Engineer: The target is the CRISPR type III-B protein Cmr5 from Thermococcus.

Target sequence: MSTEQERAKFAYDKVSGIKGKGFEDDYKSYVKRAPAMILTNGLIQTLAYYKSKSKGADAYEELFNQINEWLKSMGYFKEDCNENRVNNVLEWLIKCANDIEIYMATLETLSLLNWLKRFADAMIGKKGEKS

Starting minibinder: DDDDDDDDDEAIAILIYLLQQLENAFQHNPDDKELLKSLIKQIKEFMSKHDKENFGYADYILDQLNIKIDEDDQ

Predicted complex (target, then binder):
């Protein structure tokens, strides 16, 4: 399975699991805006924003977790990096990643978000489509 | 109603596609510096033509990658 196909499958499965949850409309809105936020401010600032805004079990936490899980599966972070122990991708980006790793993780996240956004549009109706 | 967002989405999607082509070129043709610099130039030109939101971090990444390419020649 190609990386693009794996990326699409991951995104399809994740969005399928969002459909029908109470935060699905928020998720669609946040994932739609995420690429622009990353292109302007960077991956680290975007992930930190999601952490600061989340109140638990909401769209911010879900989007953060999806990006985290994907980047881990692609080998971008390991829980033991150098002399640091990290619990998530944001900690890895801050404590362990070098510049090239940050840039490549950023591009990979943008590619994933493109699929998440497409499936959110297809499976989580626009406000008018639900009526 | 929400259709205005489609124009911004298209520009961002094209930018992401171009960035993905650059990443692929770094992986498969790391020694072809003319190709890498050409892709970076194309992406910068695309961004300058789409004067909507600031692509500041993407532009920063491209500048840093240009520096890395030049350092390989030294």
């Amino acid at each position: 399975m190609s990386t693009e196909q794996e990326r699409a499958k991951f995104a399809y499965d994740k969005v399928s699991g969002i459909k029908g949850k109470g935060f699905e409309d928020d998720y669609k809105s946040y994932v739609k805006r995420a690429p622009a936020m990353i292109l302007t401010n960077g991956l680290i600032q975007t992930l930190a924003y999601y952490k600061s805004k989340s109140k638990g079990a909401d769209a911010y936490e879900e989007l953060f977790n999806q990006i985290n899980e994907w980047l881990k599966s692609m080998g971008y972070f390991k829980e033991d990096c150098n002399e640091n122990r990290v619990n998530n991708v944001l900690e890895w980006l801050i404590k362990c990643a070098n510049d090239i790793e940050i840039y490549m993780a950023t591009l990979e996240t943008l590619s994933l978000l493109n699929w998440l956004k497409r499936f959110a549009d297809a499976m989580i109706g626009k406000k008018g489509e639900k009526s | 109603d929400d259709d205005d967002d489609d124009d911004d989405d298209e520009a961002i999607a094209i930018l992401i596609y171009l960035l993905q082509q650059l990443e692929n070129a770094f992986q498969h043709n790391p020694d072809d510096k003319e190709l890498l610099k050409s892709l970076i130039k194309q992406i910068k030109e695309f961004m300058s033509k789409h004067d909507k939101e600031n692509f500041g971090y993407a532009d920063y990444i491209l500048d840093q990658l240009n520096i890395k390419i030049d350092e390989d020649d030294q």

All structures and outcomes here are computed predictions, with no experimental confirmation. What does the binder substitution E23R do?

Analyst: Predicted affinity decreases, so the starting design remains the template. Glu23, in binder helix 1, rests against target Met104 and Leu107, near the like-charged Glu108. Arginine gains a salt bridge to Glu108 and a hydrogen bond to target Tyr76, but approaches the positive target Arg7, while binder Gln64 loses contact with target Tyr103. Those costs may outweigh the gains.

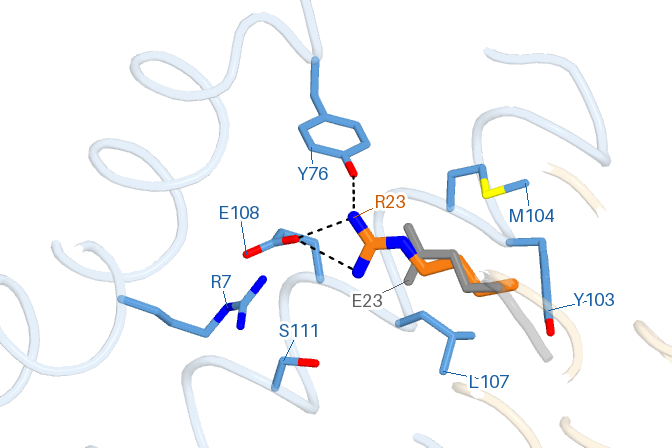
E23R beside target Arg7, Tyr76 and Glu108, with the old side chain gray, the new one orange and target residues blue. Each close-up shows one of several predicted models, with close polar atoms joined by dashes; only those that persist from model to model count as bonds in the text.

Engineer: What about Y60W, in helix 3?

Analyst: It is predicted to weaken binding greatly. Binder Tyr60 lies against target Tyr103, and with tryptophan no reliable complex emerges. The larger ring may not fit there.

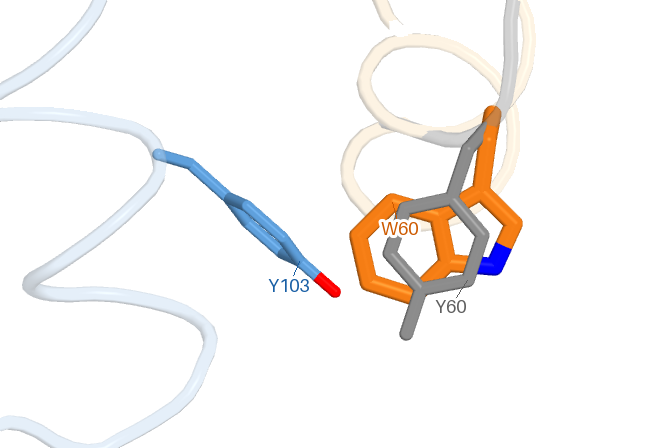
Y60W beside target Tyr103.

Engineer: And D5L/I61L/Q64A?

Analyst: This variant scores far below the template and has no dependable binding mode. Binder Asp5, in a loop, has no stable contact to lose, whereas Ile61 meets target Tyr103 and Thr106, and Gln64 also meets Tyr103. Disturbed helix 3 packing is plausible, though no substitution is isolated.

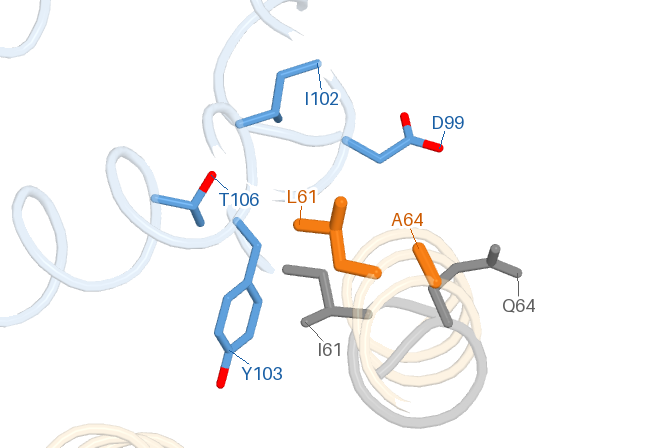
I61L/Q64A near target Tyr103 and Thr106.

Engineer: How does L62I/K68Y fare?

Analyst: Predicted affinity is higher, and it becomes the template. In helix 3, neither residue at position 62 steadily touches the target, while Tyr68 takes over lysine's contact with target Ile100. Binder Glu23 also gains packing against target Glu108. A ring may suit the nonpolar Ile100 better, but either substitution could be responsible.

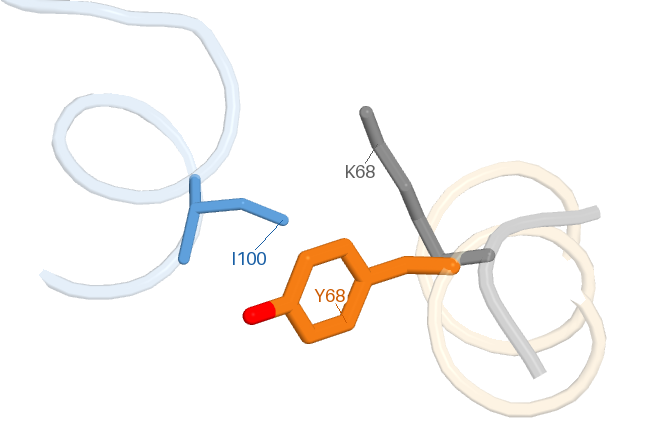
K68Y beside target Ile100.

Engineer: What happens with D6E/L19S/Q64A?

Analyst: Predicted affinity decreases sharply, and the binder cannot be placed reliably. Its Asp6 has no consistent partner, but Leu19 covers target Leu107 and Gln64 meets target Tyr103. Shortening both, and making position 19 polar, probably removes useful packing from helices 1 and 3.

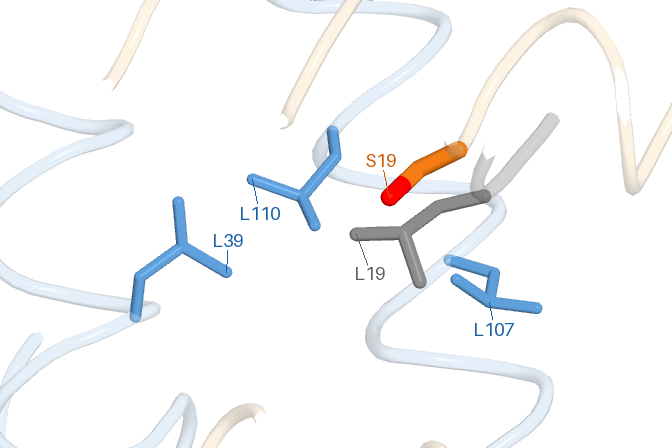
L19S near target Leu39, Leu107 and Leu110.

Engineer: And I16V/N54G/G56N?

Analyst: It is predicted to be neutral, so the template stays. Binder Val16 keeps target Leu110 but no longer reaches Asn114. In the binder's loop, Gly54 gives up packing against target Thr40 yet still hydrogen-bonds to it through the backbone. Position 56 remains peripheral, and binder Asp9 loses its salt bridge to target Lys117.

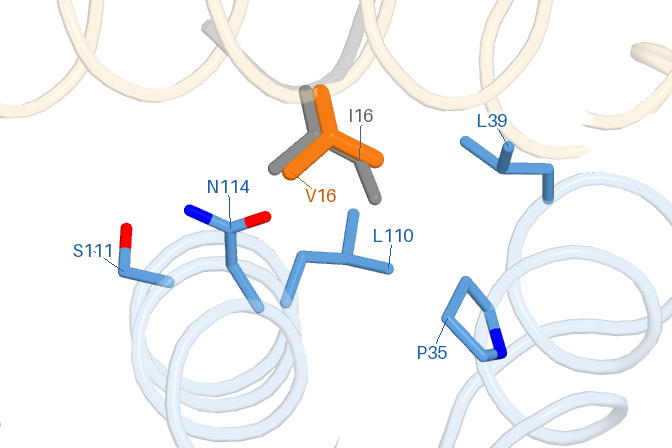
I16V near target Leu110 and Asn114.

Engineer: What does A13D/N54G/Y60H do?

Analyst: It is predicted to strengthen binding and is carried forward. Binder Ala13 has no stable contact, but Asp13 pairs with target Lys117, replacing the bridge from Asp9. Gly54 keeps a backbone hydrogen bond to target Thr40, and His60 hydrogen-bonds to target Tyr103 where tyrosine packed. The new polar contacts may help, though their effects cannot be separated.

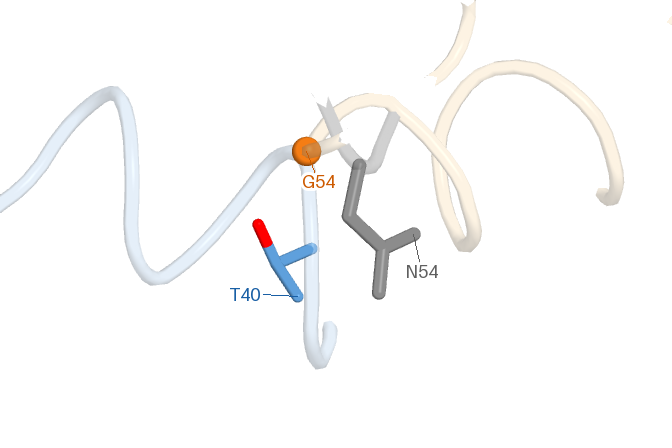
N54G beside target Thr40.

Engineer: How about D5Y/Q64I?

Analyst: Predicted affinity is much lower. Binder position 5 only grazes target Lys32 either way, while position 64 shifts from target Tyr103 to Asp99, a poor chemical match for isoleucine. Binder Ile16 and Phe55 lose packing against target Asn114 and Leu39, respectively, and Tyr57 loses its backbone bond to target Thr40, suggesting a wider disturbance.

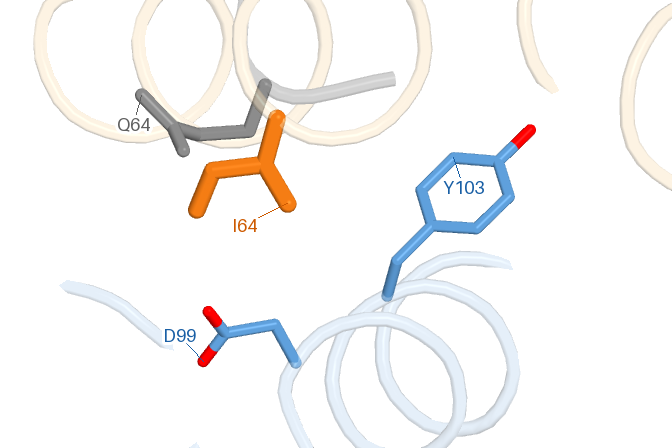
Q64I near target Asp99 and Tyr103.

Engineer: And I61M alone?

Analyst: It is predicted to be beneficial and joins the template. Methionine keeps isoleucine's contacts with target Tyr103 and Thr106 and adds Leu107, probably because its longer, flexible chain reaches further across this nonpolar patch. Binder Glu23 also gains a hydrogen bond to target Ser111, while Tyr57 and Ala58 settle against target Tyr103 and Leu39, respectively.

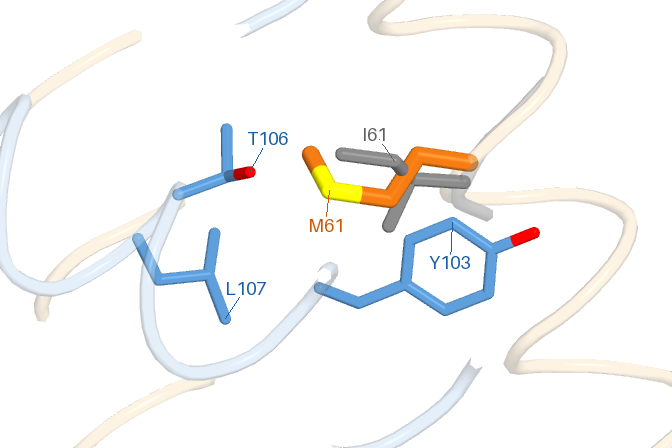
I61M among target Tyr103, Thr106 and Leu107.

Engineer: What comes of E23V/F55Y/M61V?

Analyst: It is predicted to be strongly deleterious. Val23 loses target Glu108 and the hydrogen bond to Ser111, Tyr55 only brushes target Leu39 where phenylalanine packed, and Val61 keeps target Tyr103 but loses Thr106 and Leu107. New hydrogen bonds from binder Asn24 to target Glu4 and Arg7 apparently cannot compensate.

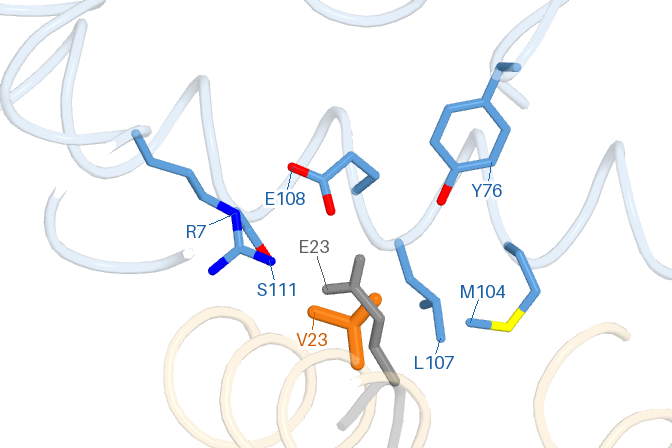
E23V near target Leu107, Glu108 and Ser111.

Engineer: What about I12V?

Analyst: Predicted affinity is essentially unchanged, and the template keeps Ile12. In helix 1, the shorter valine retains target Leu39 and loses Ala36, suggesting that this contact contributes little.

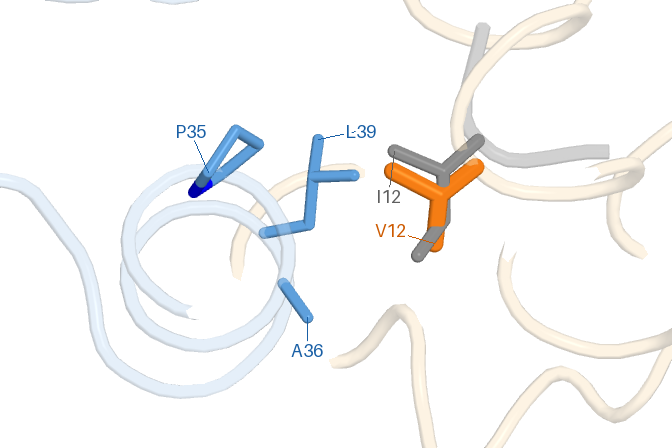
I12V near target Pro35, Ala36 and Leu39.

Engineer: And G56N by itself?

Analyst: It scores about level with the template and is not adopted. Both residues, at the start of helix 3, merely skim target Leu39 and Thr40, so the added side chain seems to have little to engage.

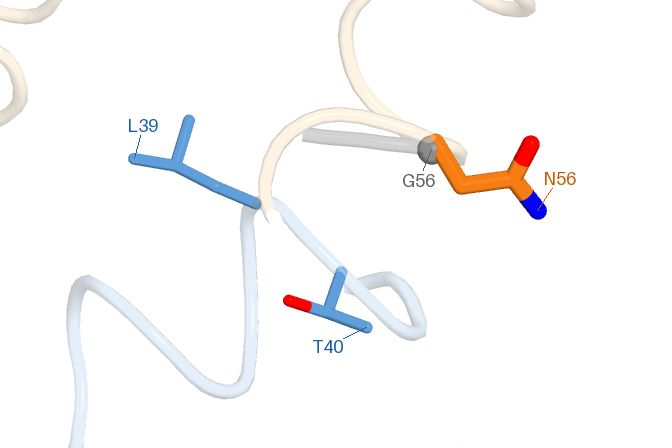
G56N near target Leu39 and Thr40.

Engineer: How does Q20Y/A58I/L65G compare?

Analyst: Predicted affinity is far lower, with no trustworthy bound arrangement. In the template, Gln20 hydrogen-bonds to target Glu4, Ala58 sits against target Leu39 with their backbones bonded, and Leu65 covers target Tyr103 and Met104. Bulk at position 20 or 58 could clash, and glycine could cost both packing and helix stability.

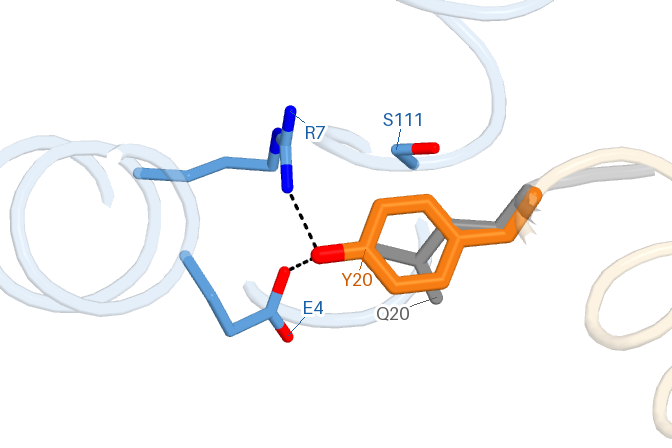
Q20Y near target Glu4, Arg7 and Ser111.

Engineer: What does L15V/Y57W/Y68R give?

Analyst: It scores far below the template, which the contacts do not readily explain. Val15 still meets target Leu39. Trp57 keeps the backbone bonds to target Leu39 and Thr40, trading Thr40 packing for Ile102 and Thr106. Arg68 retains target Ile100 and adds a salt bridge to Asp99. Elsewhere, binder Glu23 loses its packing against target Glu108.

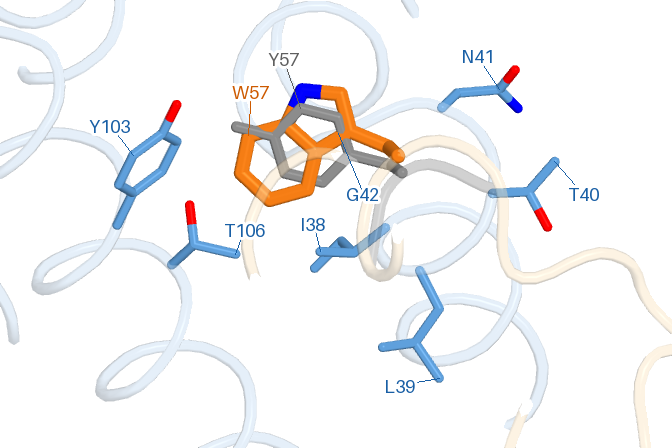
Y57W near target Thr40, Asn41, Gly42 and Tyr103.

Engineer: And D13E/E23D/Y57I?

Analyst: This variant is predicted to weaken binding. Glu13 loses the bridge to target Lys117, although Asp23 gains one to target Arg7. Ile57 retains only target Leu39, losing tyrosine's contacts with Thr40, Asn41, Gly42 and Tyr103, and binder Gly54 and Phe55 lose contacts too. These losses seem to outweigh new helix 1 packing against target Leu107.

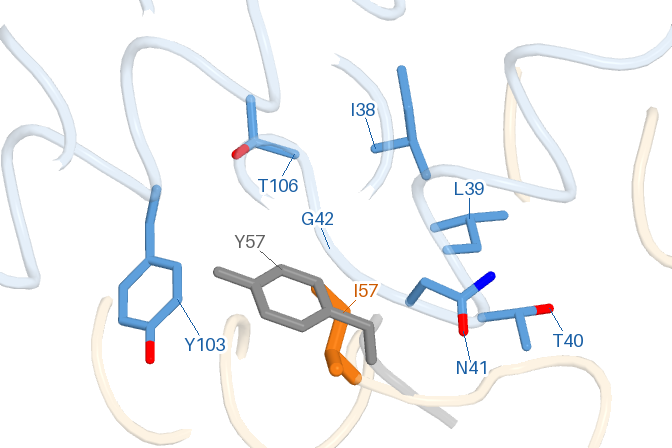
Y57I near target Leu39, Thr40, Asn41 and Tyr103.

Engineer: What about Q20A/G56N?

Analyst: It is predicted to be neutral, leaving the template unchanged. Ala20 cannot make glutamine's hydrogen bond to target Glu4, and Asn56 stays at the margin. Since G56N alone is also neutral, that bond appears dispensable.

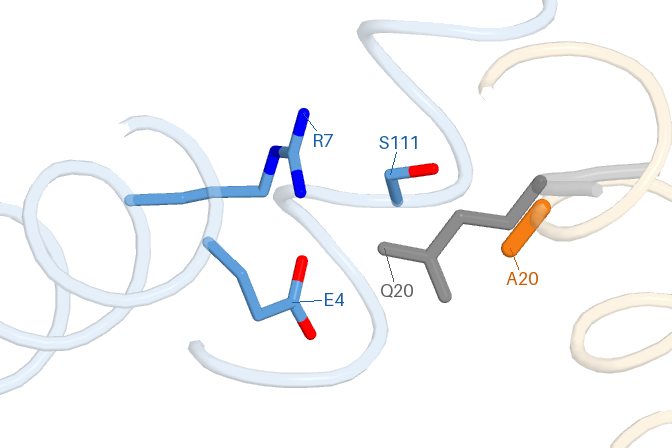
Q20A near target Glu4, Arg7 and Ser111.

Engineer: And I12V/Y57S?

Analyst: Predicted affinity decreases greatly. Val12 touches target Pro35, Ala36 and Leu39, and I12V alone is neutral, which points to Y57S. Serine keeps the backbone bonds to target Leu39 and Thr40 and hydrogen-bonds to Gly42, but loses packing against Gly42 and Tyr103. Helix 1 contacts also shift. Hydrogen bonding apparently cannot replace the ring.

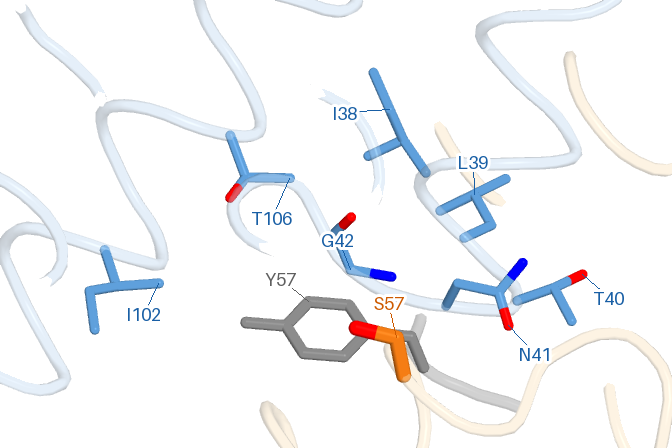
Y57S near target Leu39, Thr40, Asn41 and Gly42.

Engineer: Which design is best overall?

Analyst: The one carrying A13D/N54G/Y60H/I61M/L62I/K68Y. Its predicted affinity is far higher than the starting design's, and its interface is modelled with confidence.

Final sequence: DDDDDDDDDEAIDILIYLLQQLENAFQHNPDDKELLKSLIKQIKEFMSKHDKEGFGYADHMIDQLNIYIDEDDQ

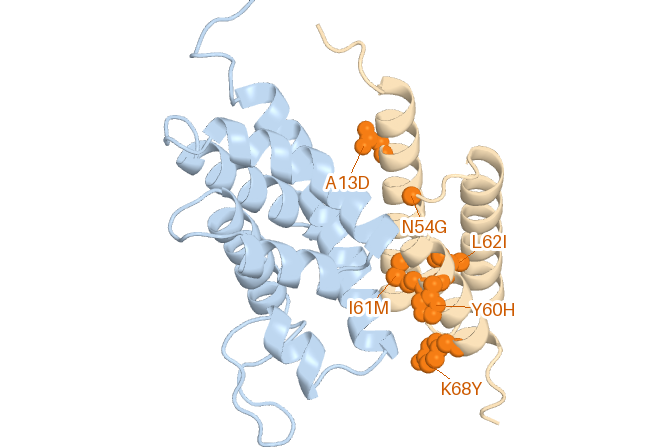
The final complex, with the target pale blue, the binder pale orange and side chains that differ from the start as orange spheres.

Engineer: So what does this target want from a binder?

Analyst: The predictions favor nonpolar coverage of two regions. Around target Leu39 and Thr40, binder Ile12, Leu15 and Phe55 supply packing, while Gly54, Tyr57 and Ala58 supply backbone hydrogen bonds. Tyrosine appears best at 57, although its replacements all come with other substitutions. Along the target helix from Ile100 to Leu110, binder Ile16, Leu19, Met61, Leu65 and Tyr68 provide the cover, with the clearest evidence for a long, flexible methionine at 61.

Around that core, the favored design pairs Asp13 with target Lys117, Glu23 with target Ser111, and His60 and Gln64 with target Tyr103. Valine at binder position 12, alanine at 20 and asparagine at 56 are tolerated. The predictions disfavor tryptophan at 60 and arginine at 23. Less directly, the combined variants argue against replacing Tyr57 or Gln64, or shrinking the hydrophobic side chains at 19, 61 and 65.